# A minibinder for a putative polyhydroxyalkanoic acid system protein

The target is the putative polyhydroxyalkanoic acid system protein (PHA_gran_rgn) from Fervidobacterium.

Target sequence: MVITKEYSHSFDRKKIFTIMEREMEPYIKKYGVKLFRTDEYSYSAKVGFFGSGKVRVLEDKIVITIDSPFLNSSNKAKVESEMDKYVQKLFQQVLED

Starting binder sequence: SAFDSLPAIFKILSLWGEVQRALAEGGDKEYYKRLLRELVKKFRDFVREEYKDTDPAEGERLIAEAKEYAAETEAEID

Predicted structure:
């Protein structure tokens, strides 16, 4: 199943992207994520058979797409809630830097 | 419920991380194969529970695909 979400912001996208990279590093290693830089402020990611994703940091929003066999109609809302929590924490860190 | 599935997802992804590190280090082939079998087993158990009330046929299809992925990965070790 594919989930796409957009998150509006008014921050410097370079600052968002720098903090995002820093905070994701331990999880990338822990979960064996393969990252591919696809643009100055964009990644694609792959976790073997278990999923893929894209993050695009635009001037006024972040666009996150995930696709995984772990995702289905029964857990979609909870997964979206966890995505929202992650982005909220990211924005809070941008504010505090 | 869907909420309870997140810890199981992260355990399976963590095991995948162990498989990737073992692959990168060029370790014992039997150790790597054992990790892949455990990964498929845990994925199977997750999918059977998660899809049992909504789409069990899709669950079995995903399990079969995961087994094929693991078999292809084992063949590439050599």
């Amino acid at each position: 199943m594919v989930i796409t979400k957009e998150y509006s912001h008014s921050f410097d996208r370079k600052k968002i992207f720098t903090i995002m990279e820093r905070e994701m590093e331990p999880y990338i290693k822990k979960y064996g994520v393969k990252l591919f830089r696809t643009d100055e402020y964009s990644y694609s990611a792959k976790v073997g058979f278990f999923g893929s994703g894209k993050v695009r940091v635009l001037e006024d929003k972040i666009v996150i797409t995930i696709d995984s066999p772990f995702l289905n109609s029964s857990n979609k809302a909870k997964v979206e809630s966890e995505m929202d929590k992650y982005v909220q924490k990211l924005f809070q860190q941008v504010l505090e830097d | 419920s869907a909420f309870d599935s997140l810890p199981a997802i992260f355990k399976i992804l963590s095991l995948w991380g162990e498989v990737q590190r073992a692959l990168a280090e060029g370790g014992d082939k039997e150790y790597y194969k054992r990790l892949l079998r455990e990964l498929v087993k845990k994925f199977r158990d997750f999918v059977r529970e998660e899809y049992k009330d909504t789409d069990p046929a899709e669950g079995e299809r995903l399990i079969a695909e995961a087994k094929e992925y693991a078999a292809e990965t084992e063949a590439e070790i050599d």

All structures and binding outcomes described here are computed by a model, and none has been measured.

## Around the target's Phe49 and Phe50

Problem: The starting design is the first baseline. What does Ala66Leu, in binder helix 3, do to it?

Solution: The edit is computed to be favorable. Alanine touches the target's Phe49, while leucine also reaches the neighboring Phe50. The longer hydrophobic side chain probably fills space beside these rings, outweighing a lost contact between binder Tyr69 and target Gly48. Leu66 joins the baseline.

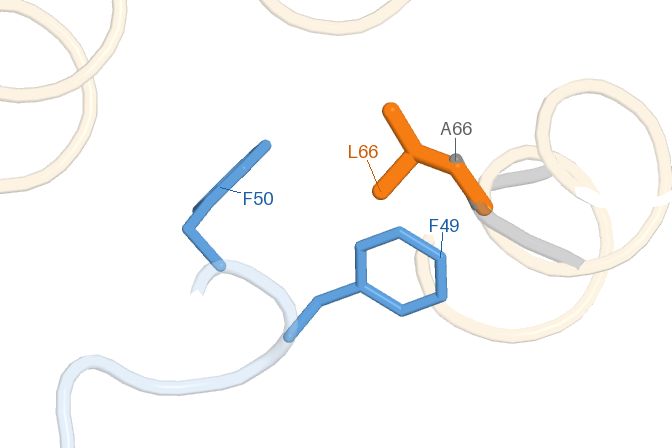
Ala66Leu beside target Phe49 and Phe50, with the old side chain in gray, the new one in orange and target residues in blue. The close-ups each come from a single predicted structure, whose polar contacts are dashed; the discussion ignores those that don't recur across predictions.

Problem: How does the baseline respond to Leu39Tyr, in binder helix 2?

Solution: This step is computed to be strongly unfavorable. Leu39 rests against target Phe50, but with tyrosine the model cannot place the binder reliably. The ring may be too bulky, or its hydroxyl costly to bury, though there are no dependable new contacts to check. Leucine stays.

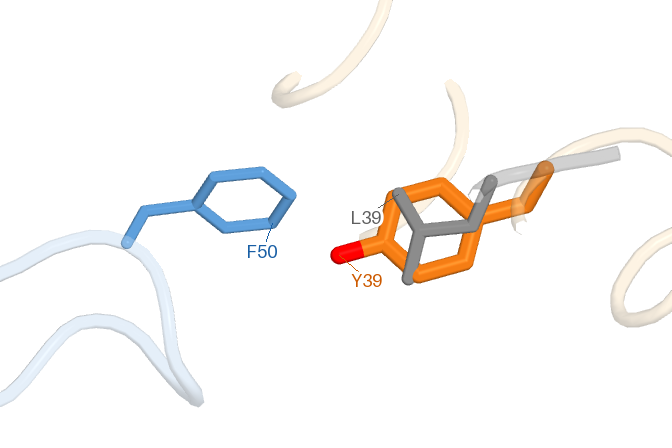
Leu39Tyr shown with target Phe50.

Problem: What follows from Tyr69Asn, which trades a ring for a small amide in binder helix 3?

Solution: The computed effect is neutral, and the baseline is unchanged. Tyrosine lies against target Phe49, whereas asparagine finds no lasting partner on the target. A hydrogen bond from binder Glu50 to target Asn75 also disappears. Neither interaction appears to contribute much.

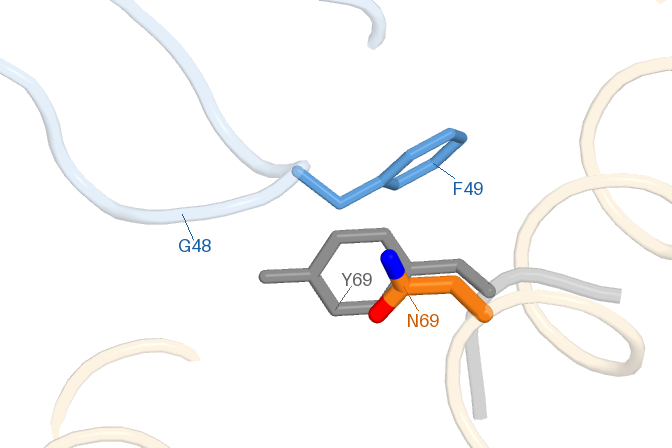
Tyr69Asn near target Gly48 and Phe49.

## From Gly32 to Pro69 on the target

Problem: In binder helix 1, what is the effect of Gln20His?

Solution: Histidine is computed to be unfavorable, so glutamine remains. Both residues touch target Gly32, and the differences lie elsewhere: binder Trp16 stops packing against Gly32, and binder Glu50 loses its hydrogen bond to target Asn75. That bond vanishes without penalty in the previous step, so a disturbance of Trp16, one helical turn from the new ring, is the likelier cause.

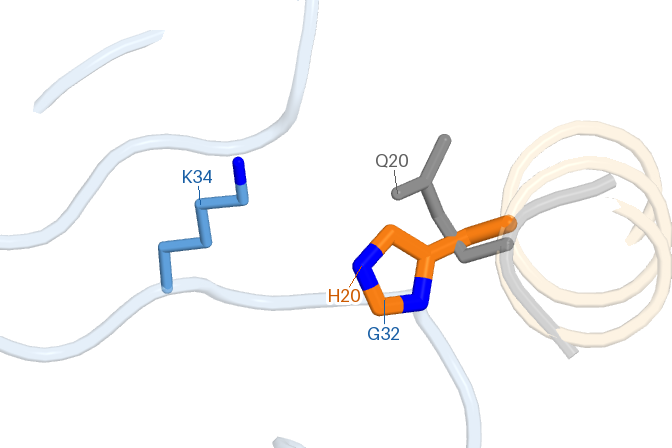
Gln20His with target Gly32 and Lys34.

Problem: Leu39Phe gives binder helix 2 an aromatic ring with no hydroxyl. How does it fare?

Solution: Like tyrosine, phenylalanine is computed to be strongly unfavorable and is dropped. Where leucine sits against target Phe50, this variant yields no trustworthy bound arrangement. The hydroxyl alone therefore cannot explain the trouble at this position, and the size or flat shape of the ring is a better candidate.

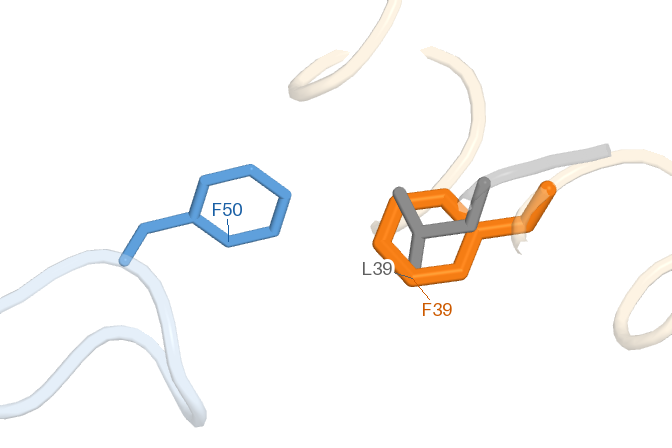
Leu39Phe next to target Phe50.

Problem: What happens with Leu62Trp, in binder helix 3?

Solution: The edit is computed to make little difference, and Leu62 is retained. Leucine contacts target Pro69, and tryptophan keeps that contact while extending to target Phe49. There seems to be room for a large ring here, but touching more of the target does not automatically improve predicted binding.

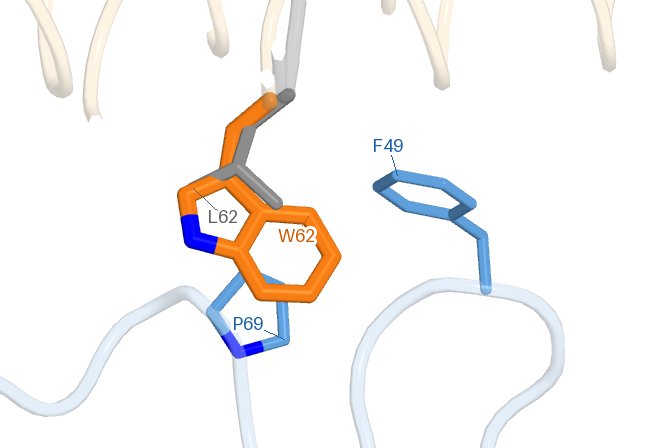
Leu62Trp with target Phe49 and Pro69.

Problem: Gly17Leu adds a side chain to binder helix 1. What is the result?

Solution: The addition is computed to be highly unfavorable. Glycine only grazes target Lys30, Tyr31 and Gly32, and with leucine the binder's placement becomes uncertain. Although leucine generally suits a helix better, glycine may be what lets this helix lie close to the target. The baseline keeps it.

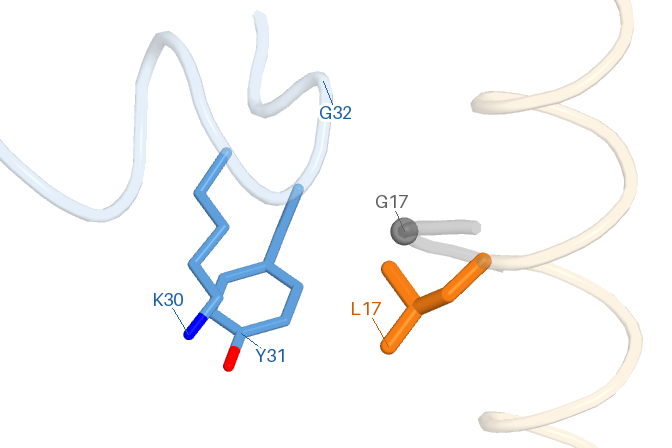
Gly17Leu alongside target Lys30, Tyr31 and Gly32.

## The hydrophobic center

Problem: Leu39Ile moves a side-chain branch closer to the backbone of binder helix 2. Does that matter?

Solution: The swap is computed to be neutral and is not adopted. Isoleucine meets target Phe50, as leucine does. Binder Tyr69 regains target Gly48, while binder Leu6 leaves target Glu82, and binder Trp16 loses its packing and hydrogen bond with target Gly32. Set beside the aromatic edits, this suggests that position 39 suits an aliphatic group of about leucine's size.

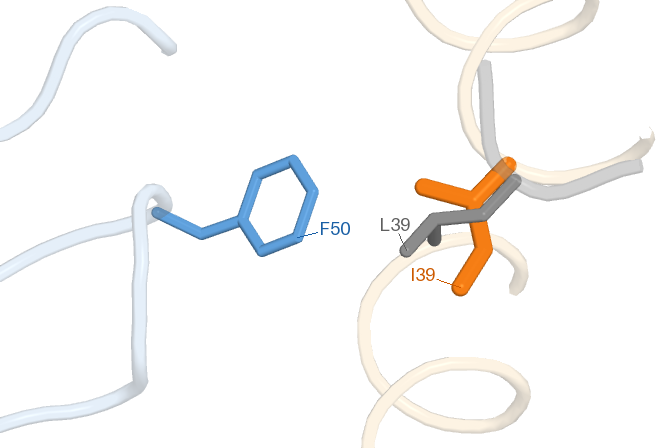
Leu39Ile beside target Phe50.

Problem: How does Leu66Met, in binder helix 3, compare with the baseline?

Solution: It is computed to be unfavorable, and Leu66 stays. Either side chain touches target Phe49 and Phe50. The variant even adds a salt bridge from binder Asp4 to target Lys78, and contact between binder Tyr69 and target Gly48, so the contacts do not explain the decline. Perhaps flexible methionine fits less snugly or costs more to hold still.

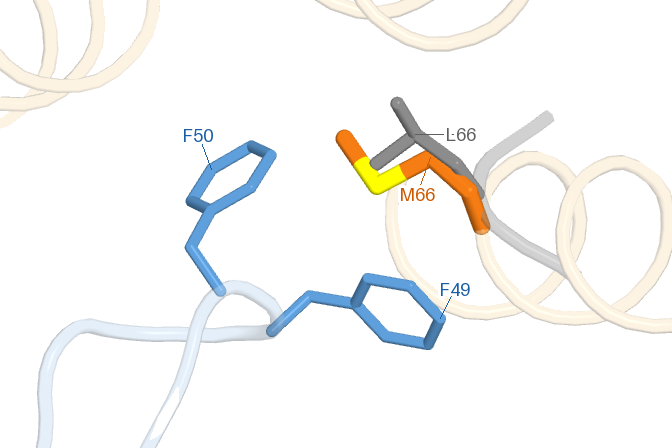
Leu66Met with target Phe49 and Phe50.

Problem: What comes of Leu62Ala, which puts a small, helix-friendly residue into binder helix 3?

Solution: The shorter side chain is computed to be unfavorable and is set aside. Alanine gives up leucine's contact with target Pro69 and merely brushes target Phe49. Since leucine and tryptophan both reach Pro69 and fare alike, covering that proline seems to be this position's role.

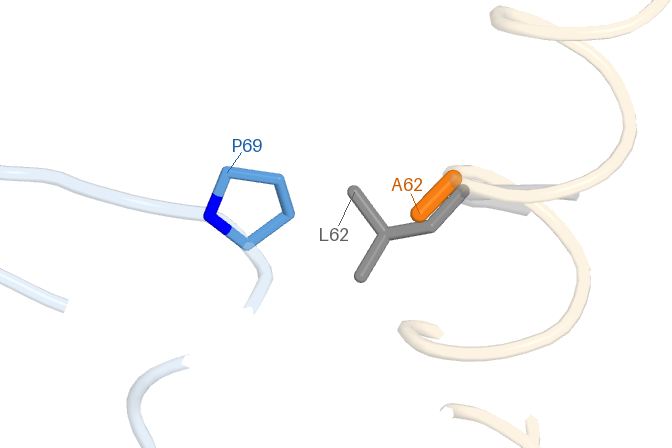
Leu62Ala near target Pro69.

Problem: Trp16Ile exchanges one hydrophobic residue for another in binder helix 1. What does the model predict?

Solution: The exchange is computed to be strongly unfavorable. Tryptophan lies against target Gly32, Val47, Gly48 and Phe50, and hydrogen bonds to the Gly32 backbone. With isoleucine, no reliable complex emerges. It lacks both the broad ring and the side-chain hydrogen bond donor, and this step cannot separate those losses. Trp16 is kept.

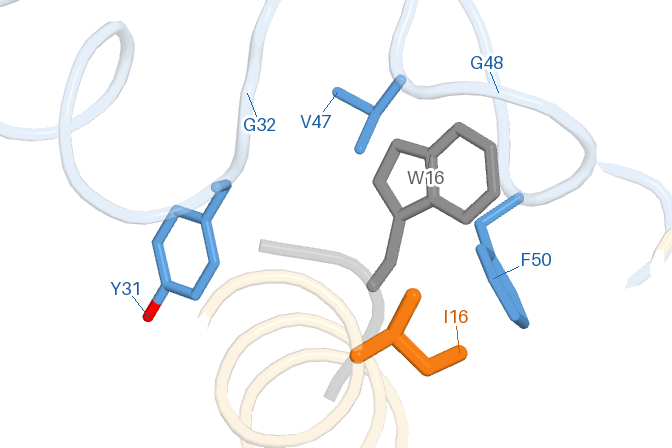
Trp16Ile among target Tyr31, Gly32, Val47, Gly48 and Phe50.

## Along binder helices 2 and 3

Problem: What does Thr73Met do, farther along binder helix 3?

Solution: Methionine is computed to be favorable here. Neither residue makes a persistent contact with the target, so direct contacts offer no explanation. Methionine favors helices more than threonine does and may steady the binder's own fold, but that is an inference. The baseline now carries Ala66Leu+Thr73Met.

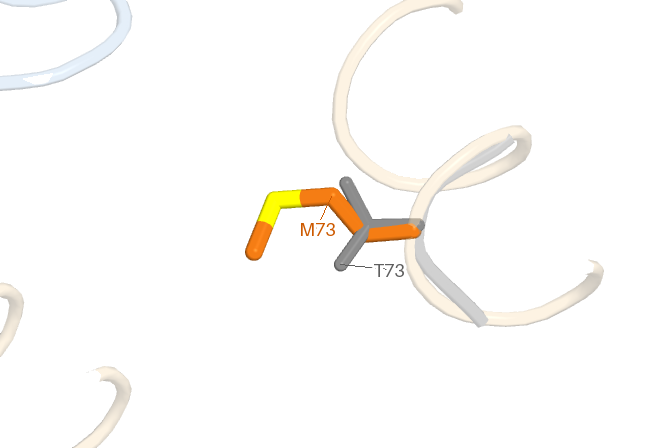
Thr73Met, with no target residue near enough to be drawn.

Problem: Glu50Asp shortens an acidic side chain in binder helix 2. Which way, if any, does the prediction move?

Solution: The computed outcome is essentially unchanged, and Glu50 remains. Glutamate hydrogen bonds to target Ser74 and Asn75, while aspartate bonds to target Asn72 instead. This polar stretch appears to offer a partner for either length of side chain.

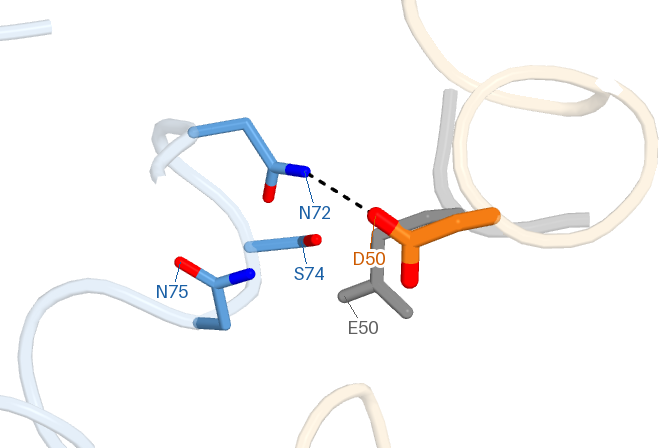
Glu50Asp with target Asn72, Ser74 and Asn75.

Problem: What if Tyr69Glu places a negative charge on binder helix 3?

Solution: This too is computed to be neutral, so the baseline holds. Tyrosine now rests on target Gly48 and Phe49, whereas glutamate only skims Phe49. Together with the asparagine result, this suggests that the ring at position 69 is dispensable despite touching the target.

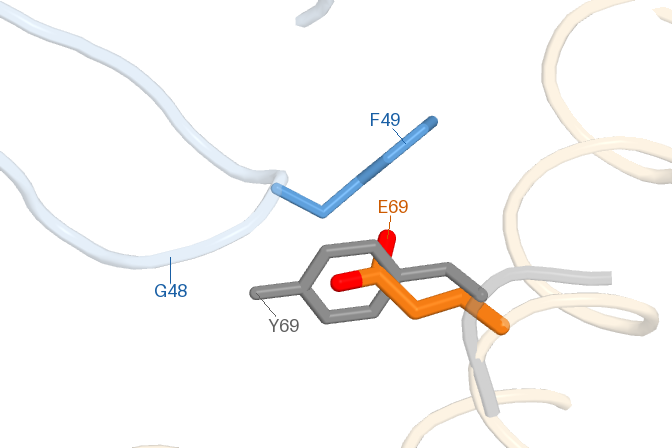
Tyr69Glu beside target Gly48 and Phe49.

Problem: How is Leu66Gln received in binder helix 3?

Solution: Glutamine is computed to be unfavorable and is not carried forward. It still contacts target Phe49 and Phe50, but binder Glu50 loses its hydrogen bond to target Asn75, and binder Tyr51 no longer touches target Asn72. An amide is probably a poorer neighbor for nonpolar rings. Because alanine and methionine also trail leucine, size and shape seem to matter along with polarity.

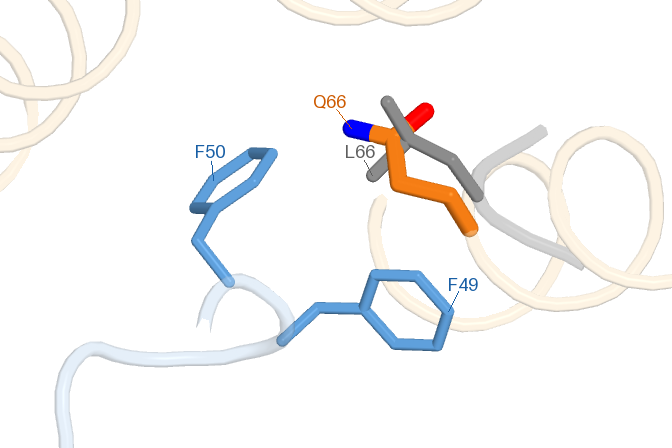
Leu66Gln next to target Phe49 and Phe50.

## The face of binder helix 1

Problem: Phe10Tyr adds a hydroxyl to a ring in binder helix 1. What changes?

Solution: The step is computed to be about even with the baseline, which keeps Phe10. Phenylalanine sits against target Tyr31, while tyrosine makes only glancing contact with target Tyr31 and Glu82. Close packing by this particular ring does not appear essential.

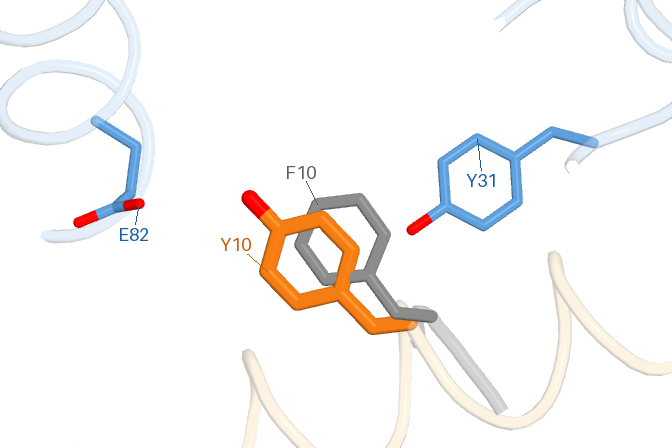
Phe10Tyr with target Tyr31 and Glu82.

Problem: How does Gly17Arg, with its long, positively charged side chain, fare in binder helix 1?

Solution: Arginine is computed to be unfavorable by a wide margin, and glycine stays. In place of glycine's faint contacts, it lies against target Lys30 and Tyr31 and hydrogen bonds to the target's Lys29 backbone. Binder Gln20 also gains a bond to the backbone of target Gly32. However, binder Ser14 loses target Tyr31, and binder Trp16 loses its bond and packing with Gly32. Those Trp16 losses are tolerated in Leu39Ile, so they are unlikely to be the whole cause. Crowding of helix 1 against the target would fit both arginine and leucine at position 17.

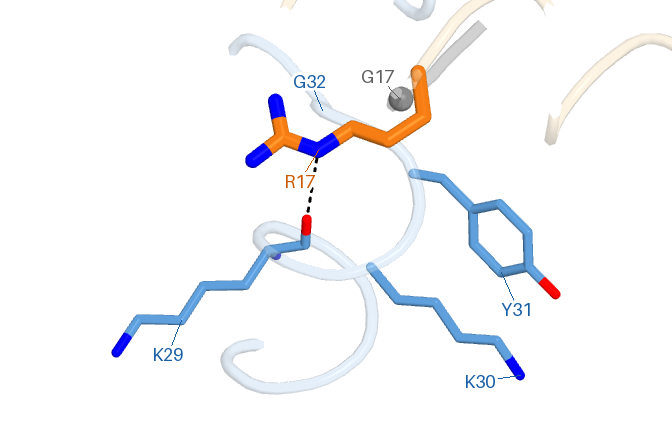
Gly17Arg alongside target Lys29, Lys30, Tyr31 and Gly32.

Problem: What is the effect of Leu6Met, near the start of binder helix 1?

Solution: No appreciable change is computed, and leucine is retained. Leucine touches target Lys78 and Glu82, while methionine keeps only Lys78. The Glu82 contact appears to matter little, consistent with its loss in the neutral Leu39Ile step.

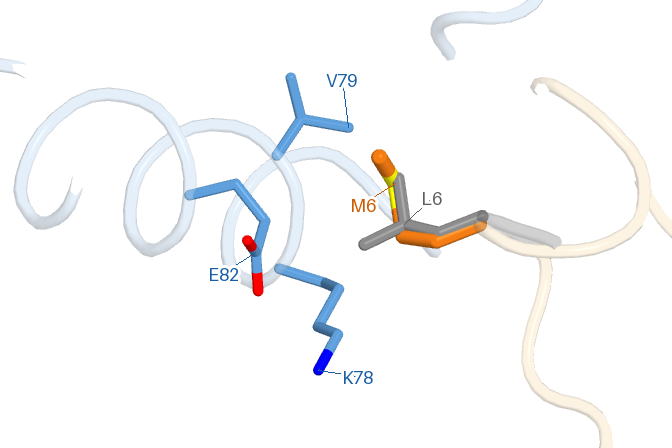
Leu6Met near target Lys78, Val79 and Glu82.

## The interface as a whole

The best design is Ala66Leu+Thr73Met. It is computed to be far more favorable than the start, and its interface is predicted with confidence.

Final binder sequence: SAFDSLPAIFKILSLWGEVQRALAEGGDKEYYKRLLRELVKKFRDFVREEYKDTDPAEGERLIAELKEYAAEMEAEID

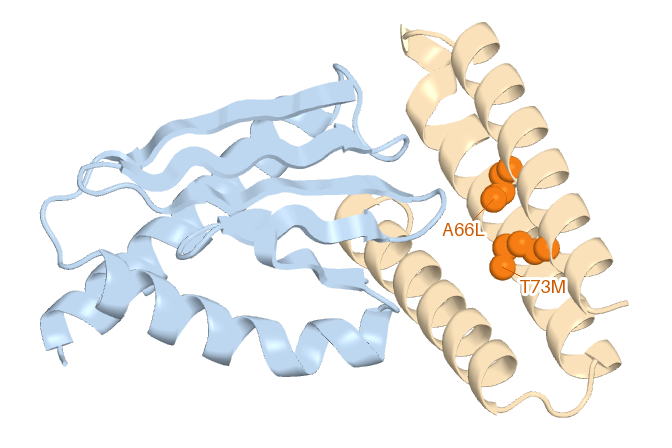
The final complex, with the target in pale blue, the binder in pale orange and the side chains from Ala66Leu+Thr73Met as orange spheres.

The predictions favor a binder that covers the target's Phe49, Phe50, Pro69 and Phe70 with well-fitted hydrophobic side chains. On the binder, that means leucine at 66, leucine or isoleucine at 39, and a residue at 62 long enough to reach the proline. Binder Ile9, Ile12, Leu13, Phe43 and Phe46 also line this surface, though no edit tests them.

Near target Gly32, the predictions favor the binder's broad Trp16, its tiny Gly17, and glutamine over histidine at 20. They prefer methionine to threonine at binder position 73, possibly for the sake of the fold. Either acidic residue serves at 50, and positions 6, 10 and 69 tolerate the replacements tried.

For predicted binding, the binder edits to avoid are aromatic rings at 39, bulky side chains at 17, isoleucine at 16, alanine at 62, and alanine, methionine or glutamine in place of Leu66.